Mutations in a minibinder against head decoration protein

The target was head decoration protein: MLEQTEYTPDELFISAPVTARATIKTGVSFPARTPLMADATDAATLVEWDGTPGKAIAISARDVTNTGSDQESTVYLQGGFRIGFVNWPDAVTTNKQKRAAFLGSPVFVDDEY

The starting binder was a 70-residue minibinder: SLEERREEVIERLRRVYDRYAARPDPSPIVVNWLANMIESLSNEDDEDILELLLPVAEEFIRIVEAELAQ

All structures and binding effects described here were computed, not measured.

The first mutant, N32T, replaced an asparagine in the binder's second helix that hydrogen-bonded to target Q78. Computed binding went up, and this became the parent sequence. Threonine gave up the hydrogen bond and packed against target L77 and Q78, suggesting that its methyl group suited this partly nonpolar patch.

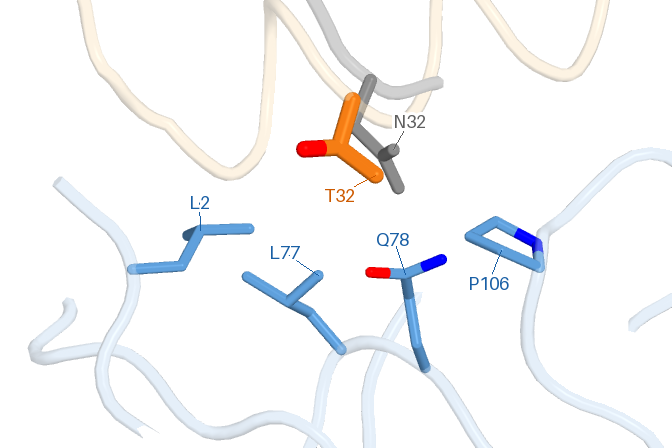
N32T beside target L77 and Q78, with the old side chain gray, the new one orange and target residues blue. In every panel, a dashed line is a polar contact in that particular model; the discussion ignores those that don't recur across predictions.

L53F enlarged a third-helix leucine that rested on target L103 and G104. The mutant was a much poorer predicted binder. The ring added a contact with target G54, but binder T32, M37 and I63 each lost packing, as though the extra bulk had shifted the helices.

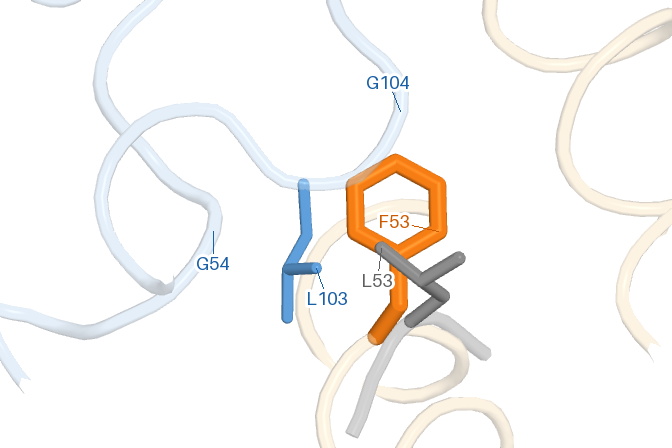
L53F with target G54, L103 and G104.

In S27Q+V30I+L52Y+E59D, the original loop serine grazed target A44, the valine lay against A43 and A44, the leucine met P53 and L103, and the glutamate formed a salt bridge with K55. The combination was computed to be strongly unfavorable. No reliable binding arrangement emerged, and no single mutation could be blamed.

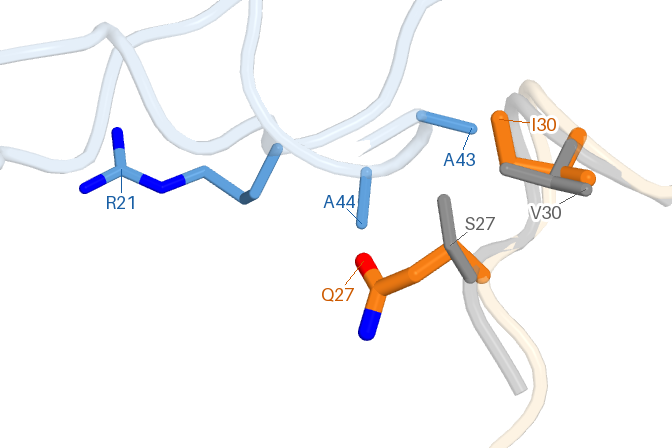
V30I and S27Q near target R21, A43 and A44.

M37T altered a second-helix methionine lying against target G104. Computed binding went down. Threonine hydrogen-bonded to the glycine's backbone, but a short, polar side chain may have covered this spot less well.

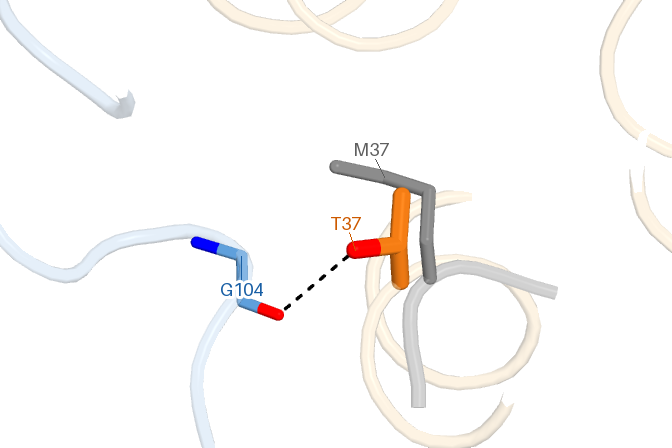
M37T beside target G104.

P28F+V30L+M37L+I63V changed a proline that brushed target A20 and L77, the valine on A43 and A44, the methionine on G104, and an isoleucine spanning the loop from A40 to A43. Computed binding fell sharply. The complex could not be modelled with confidence, leaving the cause unresolved.

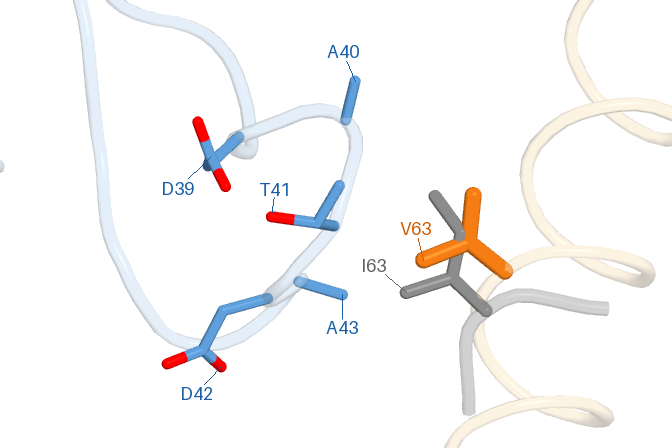
I63V beside target residues D39 to A43.

V56S replaced a third-helix valine that sat against target G54 and K55. It was computed to be highly unfavorable. Serine hydrogen-bonded to the G54 backbone but no longer touched K55, while binder L53 lost target G104 and binder I63 lost target T41. The new bond apparently could not replace nonpolar packing.

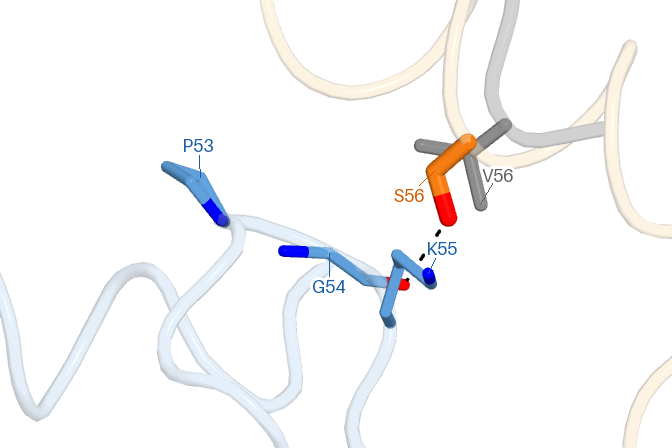
V56S with target P53, G54 and K55.

N36D+M37L+L53F+E67K included an asparagine that hydrogen-bonded to the backbone of target G104 and S105, and the methionine and leucine that both met G104. The glutamate lay against the like-charged target D42 and bonded to the A43 backbone. This was a far poorer predicted binder, with no dependable placement on the target. L53F had been damaging alone and may have contributed.

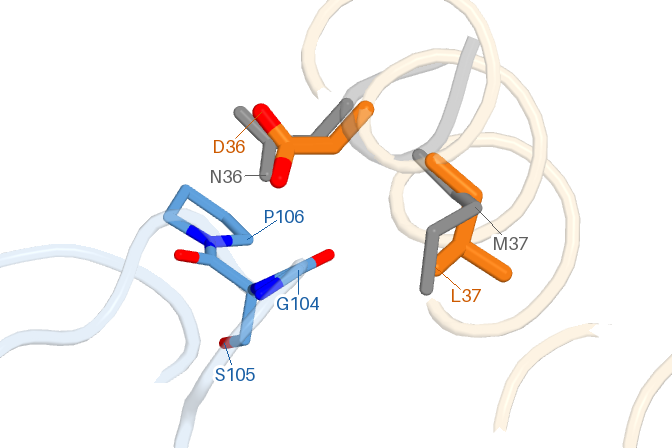
N36D and M37L near target G104, S105 and P106.

I29V+W33M+N36L+I63R replaced an isoleucine nestled among target strand residues A22, I57, V75 and L77, a tryptophan on I57 and S105, the asparagine bonded to G104 and S105, and the isoleucine along A40 to A43. Computed binding dropped steeply. Without a credible model of the complex, the effects could not be separated.

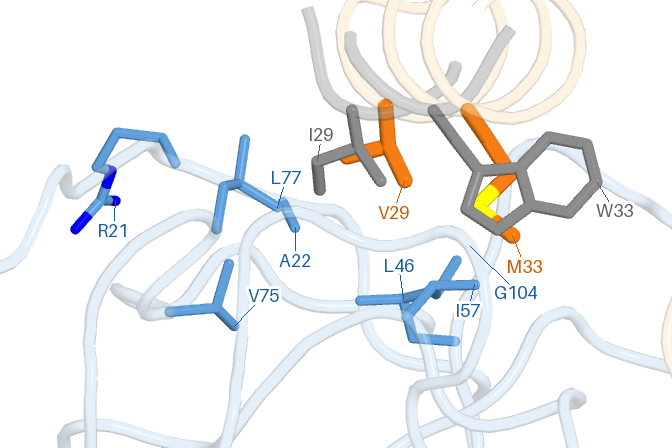
I29V and W33M near target A22, I57, V75, L77 and G104.

V56T returned to the valine on target G54 and K55. The mutation was computed to be strongly unfavorable. Threonine kept G54 but lost K55, and binder L53 again lost target G104. Because threonine is nearly valine's shape, this result and V56S together suggested that the site needed a nonpolar side chain.

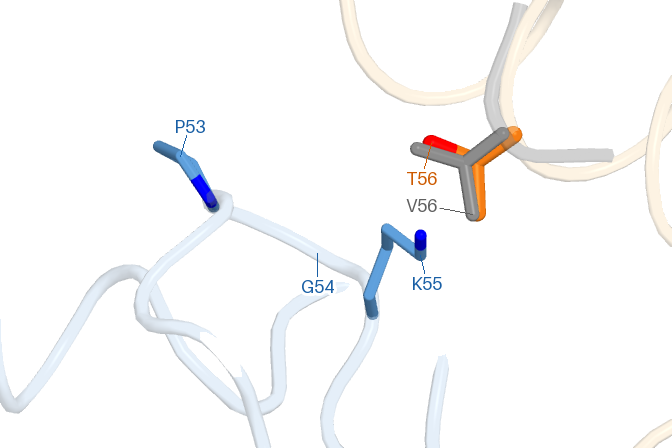
V56T with target P53, G54 and K55.

S27I changed the binder loop serine at the edge of target A44. Computed binding went down markedly. Isoleucine packed against A44, while binder I29 exchanged target A22 for L46. These small shifts did not explain so large a loss.

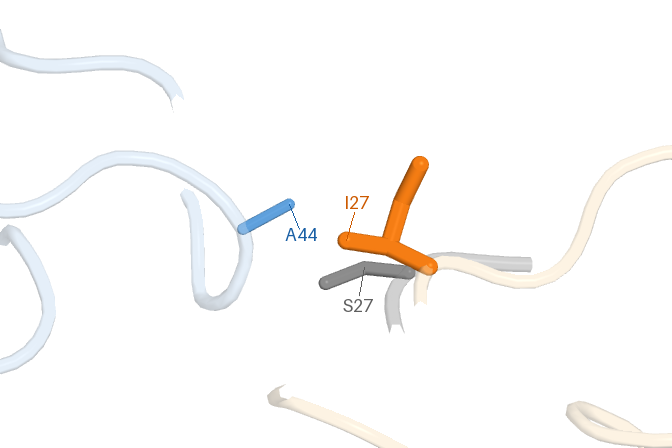
S27I beside target A44.

P28V+I29Y+T32D+M37I altered the second helix, where the proline skimmed target A20 and L77, the isoleucine lay among A22, I57, V75 and L77, the threonine met L77 and Q78, and the methionine covered G104. The mutant was a much poorer predicted binder and had no well-defined position on the target. Bulk and charge near target L77 were possible causes, but neither was tested alone.

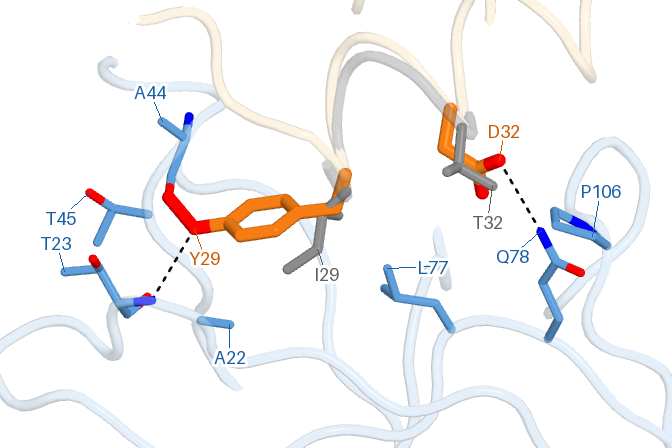
I29Y and T32D near target A22, A44, L77 and Q78.

N36S shortened the asparagine that bonded to the backbone of target G104 and S105 and packed against S105 and P106. Computed binding went up substantially, and the mutant became the parent sequence. Serine kept all these interactions, and a hydrogen bond appeared between the backbones of binder M37 and target G104. The smaller side chain probably let the helix settle closer to the loop.

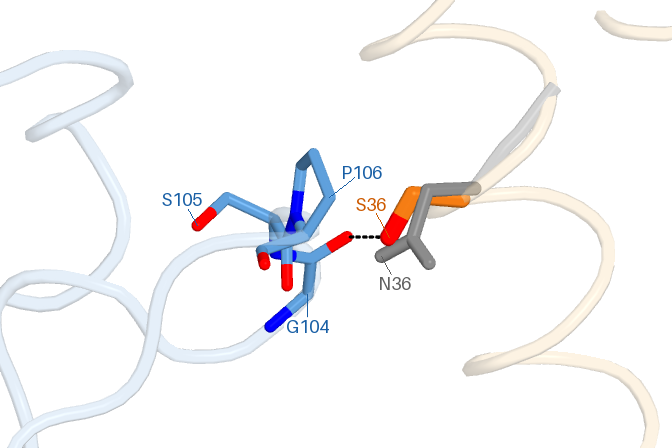
N36S with target G104, S105 and P106.

E67L replaced the third-helix glutamate that pressed against target D42 and bonded to the A43 backbone. It was computed to be unfavorable. Leucine made no lasting contact with the target, and binder I63 lost target T41. Removing the charge repulsion was apparently not enough when the replacement offered this polar spot no partner.

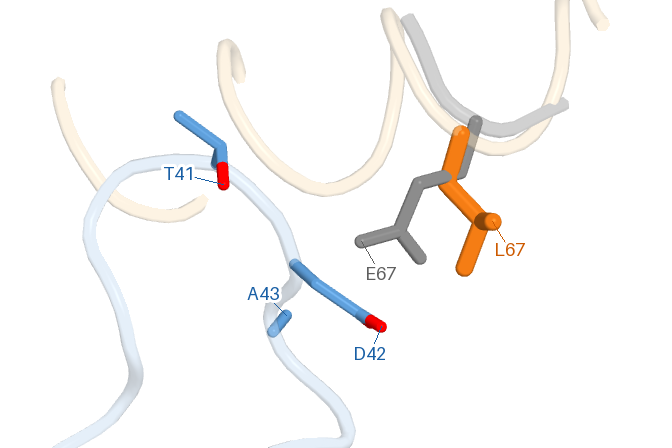
E67L near target T41, D42 and A43.

I63L rearranged the branching of the third-helix isoleucine lying along target A40 to A43. Computed binding was essentially unchanged. Leucine retained A40, T41 and A43, although binder E67 lost its packing and hydrogen bond, and binder I29 lost target V75. The loop seemed to accept either aliphatic shape, and the parent sequence was kept.

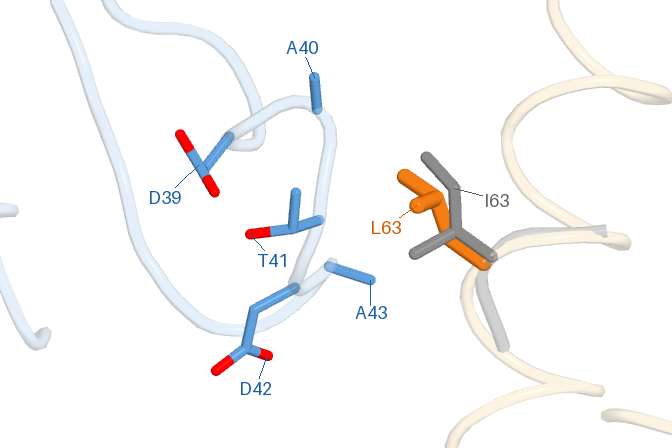
I63L beside target residues D39 to A43.

W33R replaced the second-helix tryptophan on target I57 and S105. The mutant was a comparable predicted binder and was not carried forward. Arginine still packed against I57 and added a hydrogen bond to the target G54 backbone. That gain may have been offset as binder I29 lost target I57 and V75, and binder S27 lost target A44.

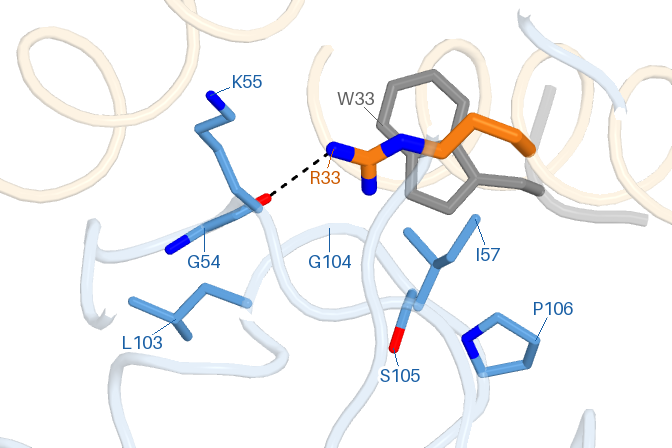
W33R with target G54, I57 and S105.

W33R+M37L+I63L+E67Q changed the tryptophan on target I57 and S105, the methionine on G104, the isoleucine along A40 to A43, and the glutamate beside D42. The combination was computed to be favorable and became the parent sequence. Binder R33 again bonded to target G54, L63 covered the same loop, and L37 only grazed G104. Glutamine kept the bond to the target A43 backbone and replaced repulsion from D42 with a hydrogen bond. This was a plausible source of the gain, since W33R and I63L had each been neutral, but no mutant isolated it.

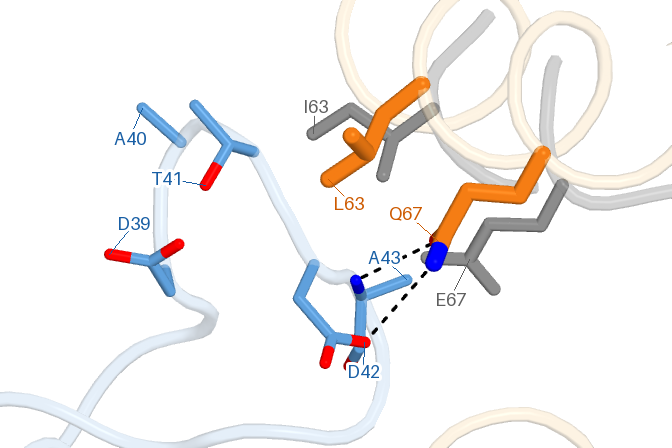
I63L and E67Q beside target residues D39 to A43.

I29N+R33L+S36D+F60Y replaced the isoleucine on target A22, L46 and L77, the arginine on G54 and I57, the serine against G104 to P106, and a third-helix phenylalanine on A38 and A43. Computed binding went down sharply, and no trustworthy complex was obtained. Polar groups in nonpolar sites and lost hydrogen bonds could both have played a part.

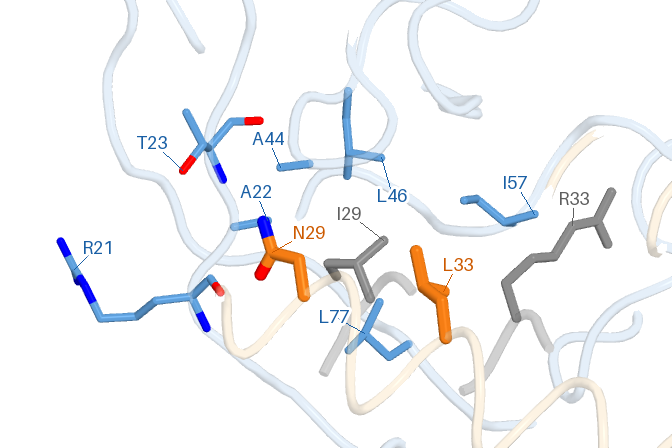
I29N and R33L near target A22, L46, I57 and L77.

The best design carried N32T+W33R+N36S+M37L+I63L+E67Q and was a far better predicted binder than the start, with a confidently modelled interface. Its sequence was: SLEERREEVIERLRRVYDRYAARPDPSPIVVTRLASLIESLSNEDDEDILELLLPVAEEFIRLVEAQLAQ

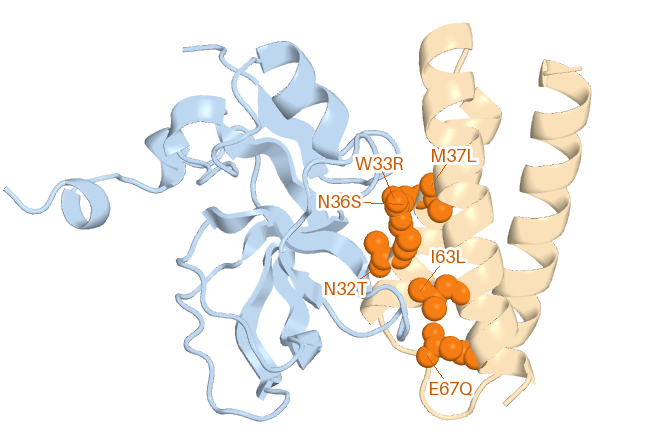
The final complex, with the target pale blue, the binder pale orange and the side chains changed from the start shown as orange spheres.

The predictions favored a binder whose second and third helices laid compact side chains against the target. The clearest preferences were serine at binder position 36, bonded to the target G104 backbone, threonine at 32 against target L77, nonpolar valine at 56 on target G54 and K55, and leucine rather than phenylalanine at 53 on target L103 and G104. Binder I29, V30, L52 and F60 supplied further nonpolar packing and E59 paired with target K55, although these were changed only in combinations.

Position 33 accepted tryptophan or arginine over target I57, and position 63 accepted isoleucine or leucine along target A40 to A43. The best design had nonpolar leucine at 37 and a neutral hydrogen-bonding glutamine at 67 facing target D42. The predictions argued against a hydroxyl at 56, threonine at 37, isoleucine at 27 and leucine at 67, and showed that a new hydrogen bond did not reliably repay lost packing.